The surface this binder covers is a largely helical face, part nonpolar and part charged, on a Ty3 transposon capsid-like protein domain-containing protein from Tanacetum cinerariifolium. The binder is an 80-residue miniprotein that lays two helices across it. All structures and binding outcomes here are predictions, with no experiment behind them.

The target sequence is: MKQLMTAEFCLVEEIQRMEYELCNLKVREYNIVAYTQRFNELALMCPRMVEPEKVKVDAYIQGLTENIKGEVNSSKPANLNEAMRMAHKLMEKKSQARD

The starting binder is: DEEEEEEERQKAAALRILRKFLRKADKQMAAVLRAEAELKKSKSGHSEDSKRQRAINRQQISSLIRAIARLMRLIKRVER

Co-folded model of the target and the binder:
């Protein structure tokens, strides 16, 4: 059992840590920009969490704040780009109303 | 030596996975750059929807740069 930390096992563990981060990724402090950026980074390394496109869209919506999650989901976005555009538009409106 | 050969096989397997991800990232980058170039040529490039799309494209490019950098670091770590 000497080779418990092989290169292949280290890569798998790194991917699993990124999958865990993706599952727990949430918008913080109305910062939809940071959320979207990190989501796209993690999704690239976690294909099994985000394929097919519908699963990726659902995963993106799940990390949105409750005040826009339902509206984005109800818009039935066809792909991630549509989901991102709707979420950013709505967050901009919520940020402006707070001001 | 059997152990050294197994380690090299596992290293090669990890590198194949990492290079597959790198090729996928490169394809996505090319697609986003094409989309951005098309959007910049549009006469409707001043609309709020177009401005929002360009901001999203820039975020995607930034995310891909960071992902590629991470992949290159992982490849170097495995090769050592």
């Amino acid at each position: 059992m000497k080779q418990l930390m092989t290169a292949e096992f280290c890569l798998v563990e790194e991917i699993q840590r990124m999958e865990y981060e993706l599952c727990n990724l949430k918008v913080r402090e109305y910062n939809i920009v940071a959320y979207t950026q990190r989501f796209n980074e993690l999704a690239l390394m976690c294909p099994r969490m985000v394929e097919p496109e519908k699963v990726k869209v659902d995963a993106y919506i799940q990390g949105l704040t409750e005040n826009i999650k339902g509206e984005v989901n109800s818009s039935k976005p066809a792909n991630l780009n549509e989901a991102m555009r709707m979420a950013h538009k709505l967050m901009e409106k919520k940020s402006q109303a707070r001001d | 030596d059997e152990e050294e050969e197994e380690e090299e096989r596992q290293k090669a397997a990890a590198l194949r996975i990492l290079r597959k991800f790198l090729r996928k990232a490169d394809k996505q980058m090319a697609a986003v750059l094409r989309a951005e170039a098309e959007l910049k040529k549009s006469k409707s490039g001043h609309s709020e929807d177009s401005k929002r799309q360009r901001a999203i494209n820039r975020q995607q490019i930034s995310s891909l740069i960071r992902a590629i950098a991470r992949l290159m670091r992982l490849i170097k770590r495995v090769e050592r």

Each variant carries one or more substitutions in the binder and is compared with the template, meaning the best design up to that point.

According to the structural model, Q10S greatly increases binding to the target. Gln10, in the binder's first helix, lies against target Thr6 and hydrogen-bonds to it. The shorter serine bonds instead to the backbone of target Leu4 and Glu8, which may let the helix sit more snugly. This variant becomes the template.

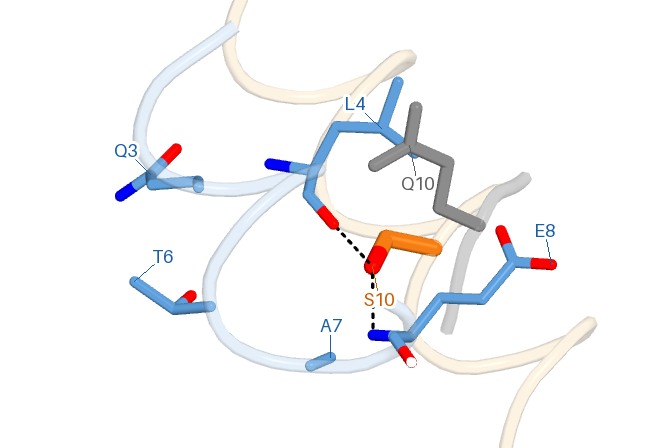
Q10S near target Leu4, Thr6 and Glu8, with the old side chain in gray, the new one in orange and target residues in blue. Only one of the repeated predictions is pictured each time, with dashes for its possible hydrogen bonds; the text goes by what most predictions agree on, which may be fewer bonds.

With E7Y+L18F, the modelled complex seems much more loosely bound. Binder Glu7 only grazes target Gln3, and tyrosine finds no lasting partner. Phe18 meets target Leu11 just as leucine does, so the contacts leave the loss unexplained, though the ring may fit poorly. The template stays.

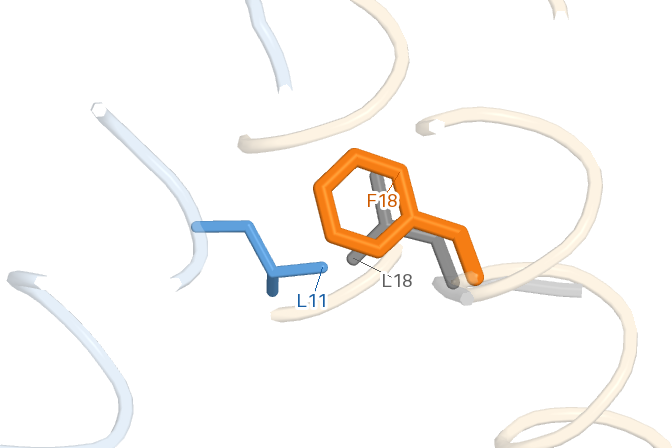
L18F beside target Leu11.

Here F21R+Q53V keeps predicted binding steady. Binder Phe21 covers target Ile15, Met45 and Pro47; arginine keeps the Pro47 contact and hydrogen-bonds to the Met45 backbone. In the second helix, Val53 still touches target Arg85 but cannot make glutamine's hydrogen bonds to it or to Asn81. Gains and losses may cancel, and neither substitution is kept.

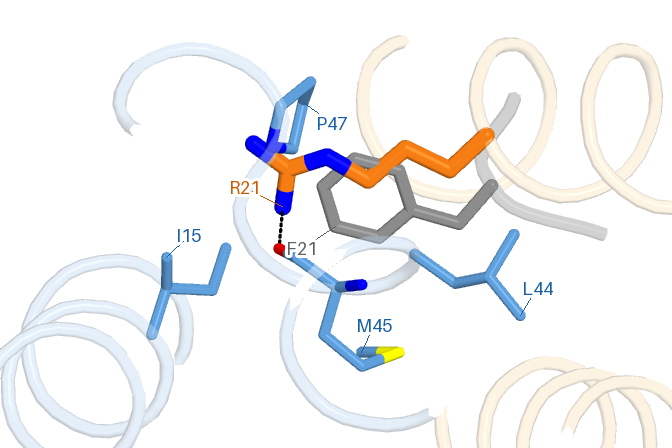
F21R among target Ile15, Met45 and Pro47.

According to the model, I17L+F21M+R77G decreases binding. Binder Leu17 preserves the contact with target Leu11, and position 77 holds no stable contact before or after. Met21 reaches only target Met45, giving up Ile15 and Pro47. That smaller footprint could explain the loss, as could glycine loosening the second helix. The template is unchanged.

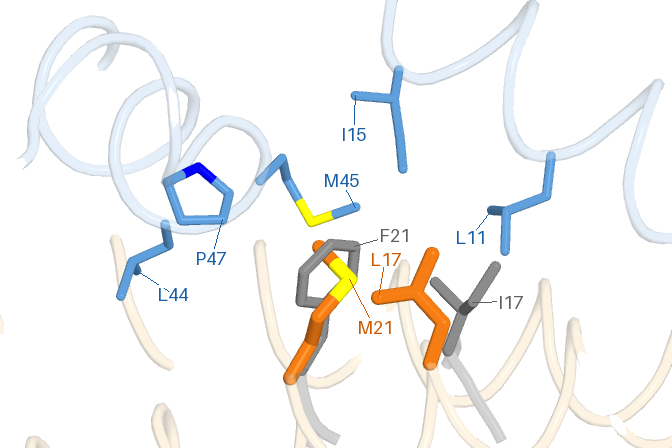
F21M and I17L with target Leu11, Ile15, Met45 and Pro47.

With R52E+R70N, the predicted complex seems more tightly bound. Binder Arg52 lies along target Arg85, His88 and Lys89 and pairs with Glu92; glutamate instead forms a salt bridge with Arg85, as binder Asp49 now does too. Asn70 only brushes target Met18, surrendering arginine's salt bridge with target Glu14 but also its closeness to target Arg38. Less crowding of positive charges may help at either site. Both substitutions enter the template.

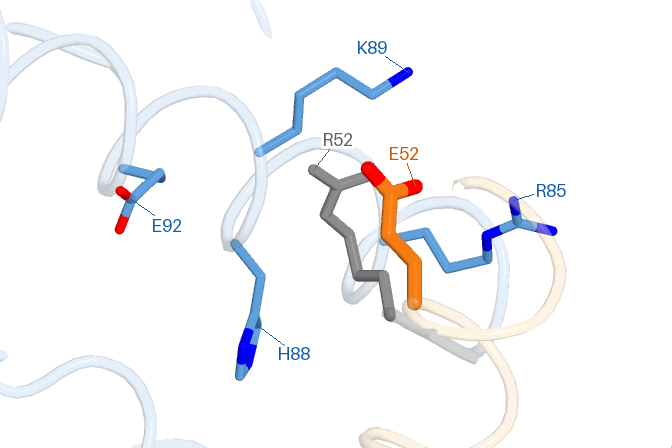
R52E facing target Arg85, His88, Lys89 and Glu92.

Here Q53L+A67Y sharply lowers predicted binding. The model cannot place this binder reliably, so its new contacts are unknown. Leucine cannot supply binder Gln53's hydrogen bonds to target Asn81 and Arg85, but neither can the valine tolerated earlier. A bulky tyrosine replacing binder Ala67, right beside target Leu44, is perhaps the likelier trouble. The variant is dropped.

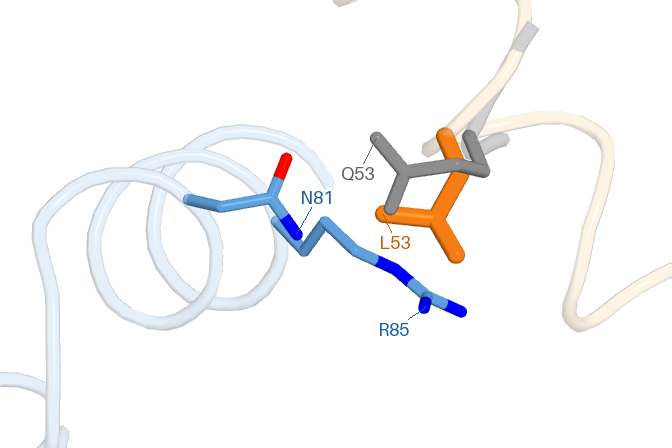
Q53L near target Asn81 and Arg85, with the variant overlaid on the earlier design's pose.

According to the structural model, F21R+Q59A+L64A increases binding. Binder Arg21 again bonds to the backbone of target Met45 and rests on Pro47. Ala59 exchanges glutamine's contacts with target Val33 and Thr36 for one with Gln37, and Ala64 skims target Leu44, replacing a leucine with no consistent partner. Elsewhere, binder Gln28 gains Leu44, Glu52 now lies against target His88 and Lys89, and Asp49 lets go of target Arg85. Smaller side chains may let the helices settle better, though no single substitution can take the credit. All three join the template.

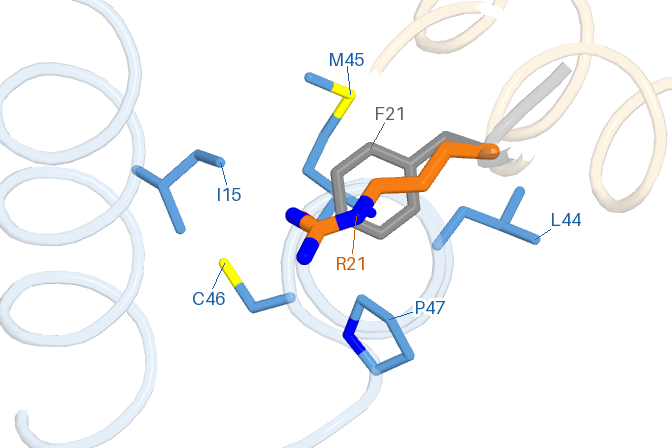
F21R beside target Ile15, Met45 and Pro47.

With L18G+Q53H, the modelled complex seems far more loosely bound. Glycine removes binder Leu18's hydrophobic contact with target Leu11 and tends to destabilize helices. His53 stays against target Arg85 and hydrogen-bonds to it, where glutamine bonds to Asn81. The missing leucine looks the more probable cause, and the template stands.

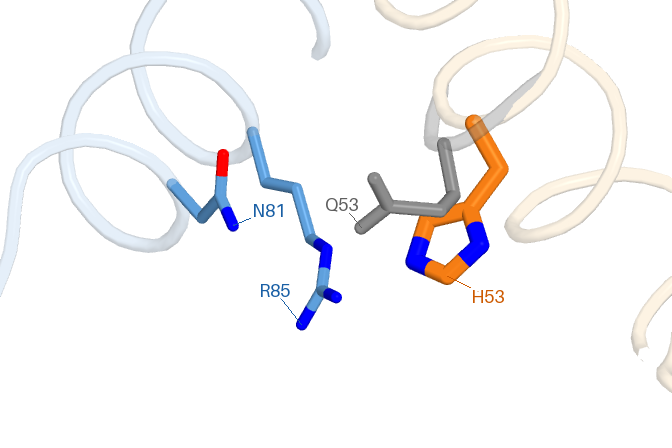
Q53H with target Asn81 and Arg85.

Here R21V+A25H lowers predicted binding substantially. Binder Val21 still touches target Pro47 but loses the hydrogen bond to the Met45 backbone. His25 meets target Leu44 as alanine does, with much more bulk to accommodate. Either could be costly, and neither is retained.

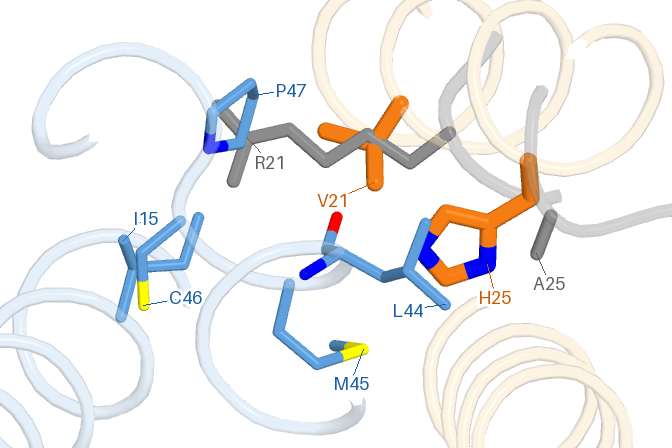
R21V and A25H near target Leu44, Met45 and Pro47.

According to the model, E52R leaves binding essentially unaffected. Like glutamate, the restored binder arginine lies against target His88 and Lys89, and it adds contact with Arg85 and a salt bridge to Glu92. Either charge therefore suits this template, hinting that R70N mattered more in the earlier pair. Glu52 stays.

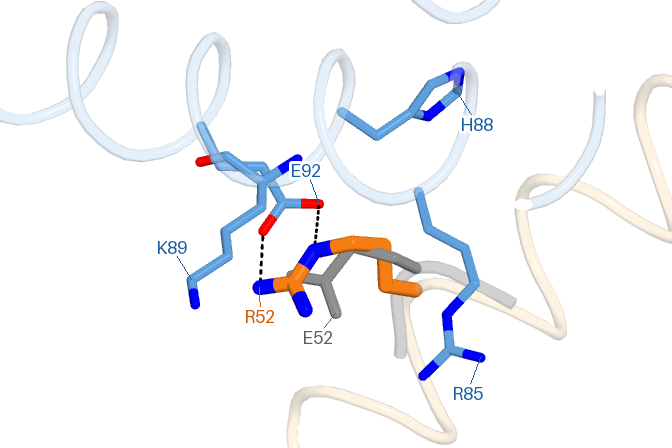
E52R among target Arg85, His88, Lys89 and Glu92.

With R21M+S63N+A64M, the predicted complex seems much more loosely bound. Binder Met21 touches target Ile15 and Met45 but loses Pro47 and the backbone hydrogen bond. Binder Ser63 nestles against target Asn40 and Glu41 and bonds to the Gln37 backbone, whereas asparagine merely contacts Gln37. Met64 finds no stable partner. Several neighboring contacts also vanish, suggesting that larger residues push the second helix away. The template is kept.

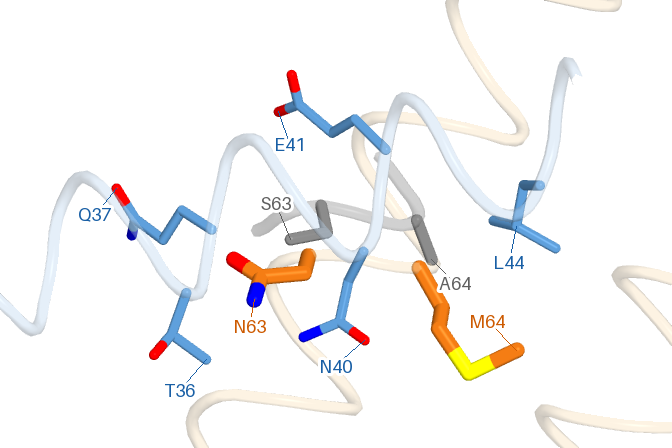
S63N and A64M near target Gln37, Asn40, Glu41 and Leu44.

Here L18F+I56D+S63I lowers predicted binding drastically, and no trustworthy arrangement of the complex emerges. Phenylalanine again replaces the binder leucine facing target Leu11. Aspartate puts a charge where binder Ile56 lies against target Met84, Arg85 and His88, and isoleucine brings a branched side chain to serine's close quarters by target Gln37. Any of these might disrupt the fit, and none is kept.

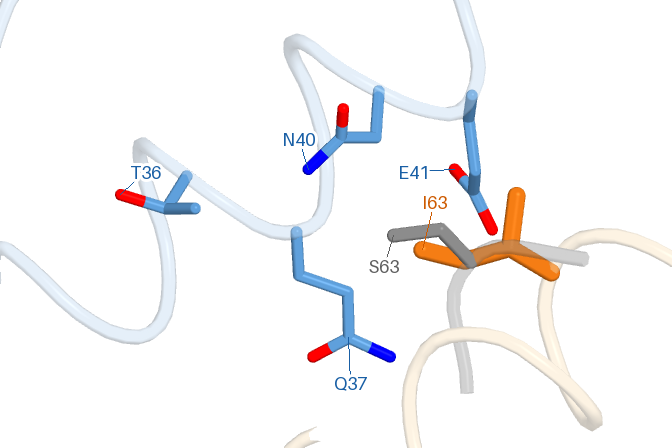
S63I with target Gln37, Asn40 and Glu41.

According to the structural model, S62T+L71I leaves binding about where it was. Both substitutions are conservative: binder Thr62 keeps the contact with target Gln37, and Ile71 the one with target Met45. Binder Arg66 loses its salt bridge with target Glu41 but also escapes the like charge of target Arg38, possibly an even trade. The template does not change.

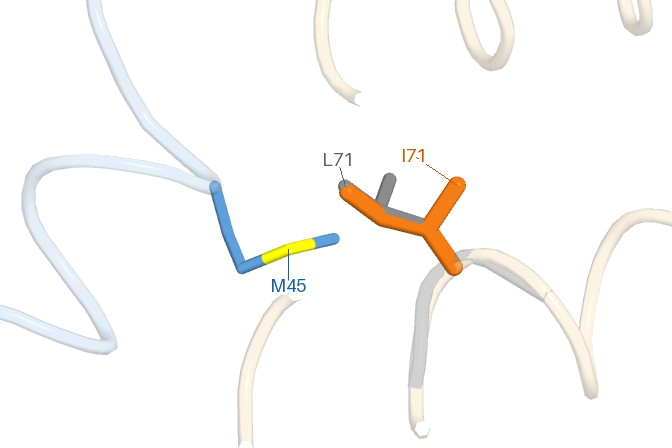
L71I against target Met45.

With K43P+E52R+S63G, the modelled complex seems just as tightly bound. Binder position 43 sits in the loop, disengaged from the target, and Arg52 again pairs with target Glu92. Gly63 loses serine's hydrogen bond and only grazes target Gln37, Asn40 and Glu41, while binder Gln28 and Gln60 gain bonds to Asn40. Small size may thus matter more at 63 than the hydroxyl does. The variant is not adopted.

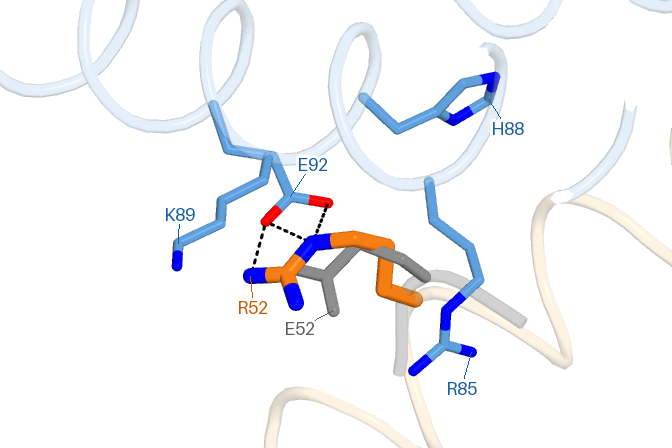
E52R beside target Arg85, His88, Lys89 and Glu92.

Here S62G+A67P strongly lowers predicted binding. Binder Gly62 loses contact with target Gln37, while Pro67 touches target Glu41 as well as alanine's partner, Leu44. Glycine and proline both disfavor the middle of a helix, and the loss of binder Ser63's bond to the Gln37 backbone is consistent with distortion. The template remains.

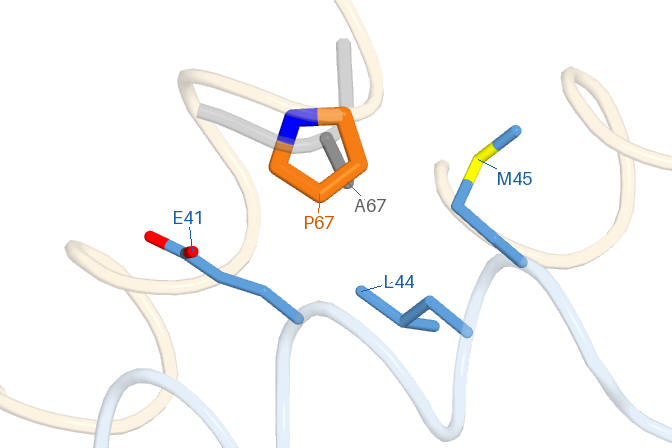
A67P near target Glu41, Leu44 and Met45.

According to the model, E8R+G45R+E52R has no clear effect on binding. Binder positions 8, in the first helix, and 45, in the loop, engage the target neither before nor after. Arg52 keeps the contacts with target His88 and Lys89 and adds its salt bridge to Glu92. The extra positive charge brings no evident benefit and is not carried forward.

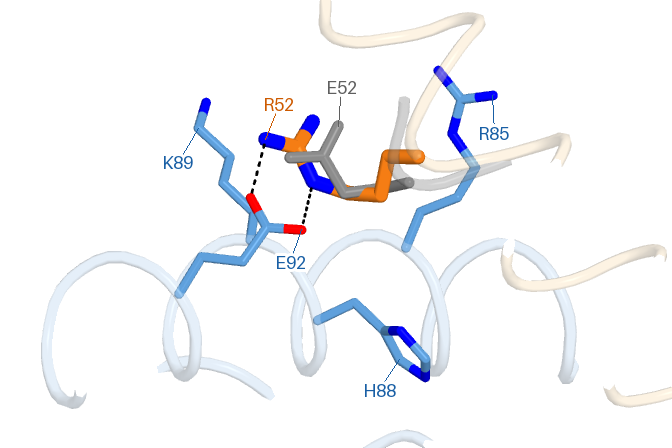
E52R with target His88, Lys89 and Glu92.

With Q28F, the predicted complex seems about as tightly bound. The ring takes over binder Gln28's contact with target Leu44. Binder Ala25 loses that same partner, while Gln60 gains a hydrogen bond to target Asn40, so contacts appear to be redistributed with little net gain. Gln28 stays.

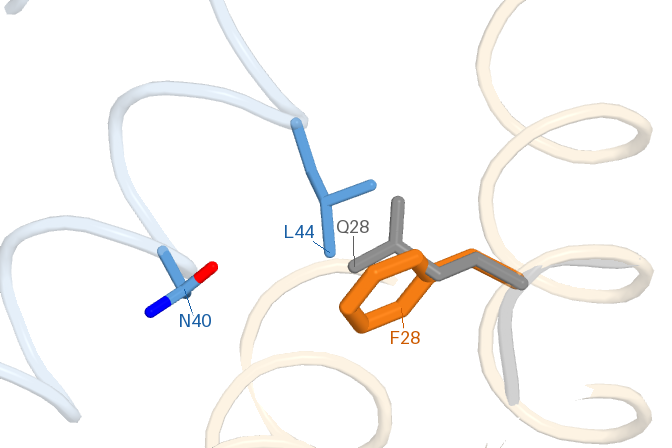
Q28F near target Asn40 and Leu44.

Here A55S+A64P lowers predicted binding by a wide margin. Binder Ser55 skims target His88, as alanine does, and also Val33. Pro64 makes fuller contact with target Leu44, but proline lacks the amide hydrogen needed for helical hydrogen bonding, which probably outweighs that gain. The template is retained.

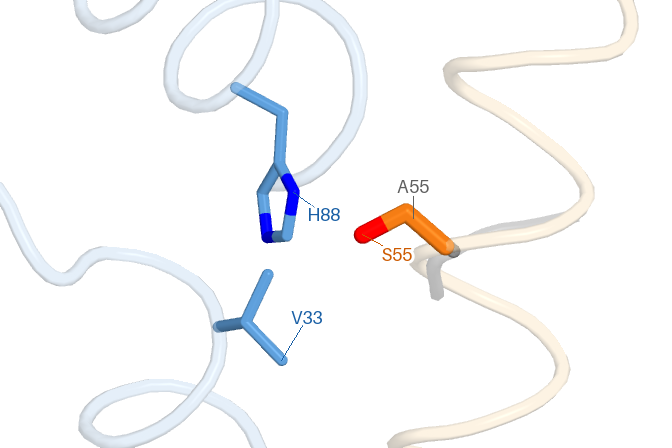
A55S near target Val33 and His88.

According to the structural model, E3D+Q28F leaves binding roughly unaffected. Binder Asp3 forms a salt bridge with target Lys2 that glutamate does not, and Phe28 again rests on target Leu44. Binder Lys24, however, loses its bridge to target Glu51, which may offset the new pair. Neither substitution is adopted.

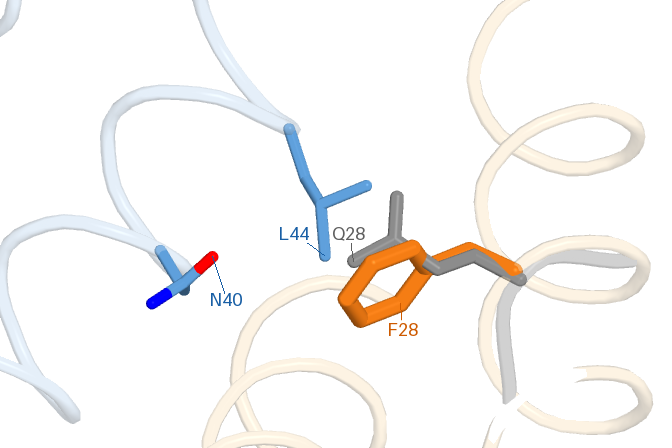
Q28F beside target Asn40 and Leu44.

The best design overall carries Q10S+F21R+R52E+Q59A+L64A+R70N. It has a confidently modelled interface and is predicted to bind far better than the starting binder.

Its sequence is: DEEEEEEERSKAAALRILRKRLRKADKQMAAVLRAEAELKKSKSGHSEDSKEQRAINRAQISSAIRAIANLMRLIKRVER

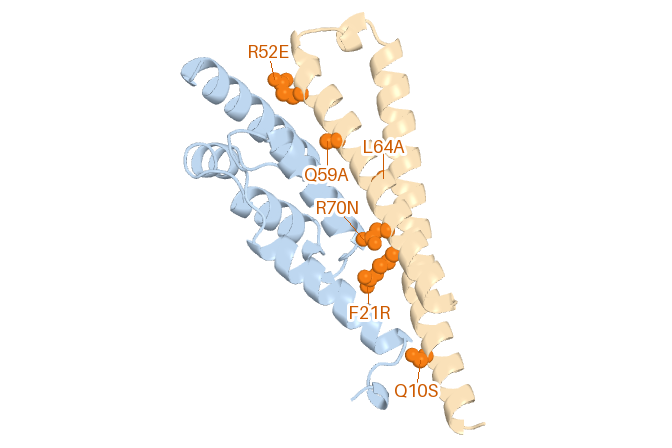
The whole final complex, with the target in pale blue, the binder in pale orange and side chains that differ from the start as orange spheres.

On the binder's first helix, the predictions favor serine at 10, bonding to the target backbone around Glu8; this is the only gain traced to a single substitution. They also favor aliphatic residues at 17 and 18 against target Leu11, and arginine or phenylalanine at 21 to reach both target Met45 and Pro47. Every variant that replaces Leu18, or puts methionine or valine at 21, fares worse, though always alongside other substitutions.

On the second helix, the modelled interface rests on binder Gln53 by target Asn81 and Arg85, Ile56 against target Met84, Arg85 and His88, and leucine or isoleucine at 71 against target Met45. The predictions favor small residues at binder positions 59, 63, 64 and 67, along the target stretch from Gln37 to Leu44, and asparagine over arginine at 70, at least when introduced with R52E. Binder positions 28 and 52 are permissive, and added salt bridges do not reliably help. What the predictions suggest avoiding is bulk at 63 or 67, proline within the second helix, and loss of the hydrophobic side chains that cover the target's nonpolar patches.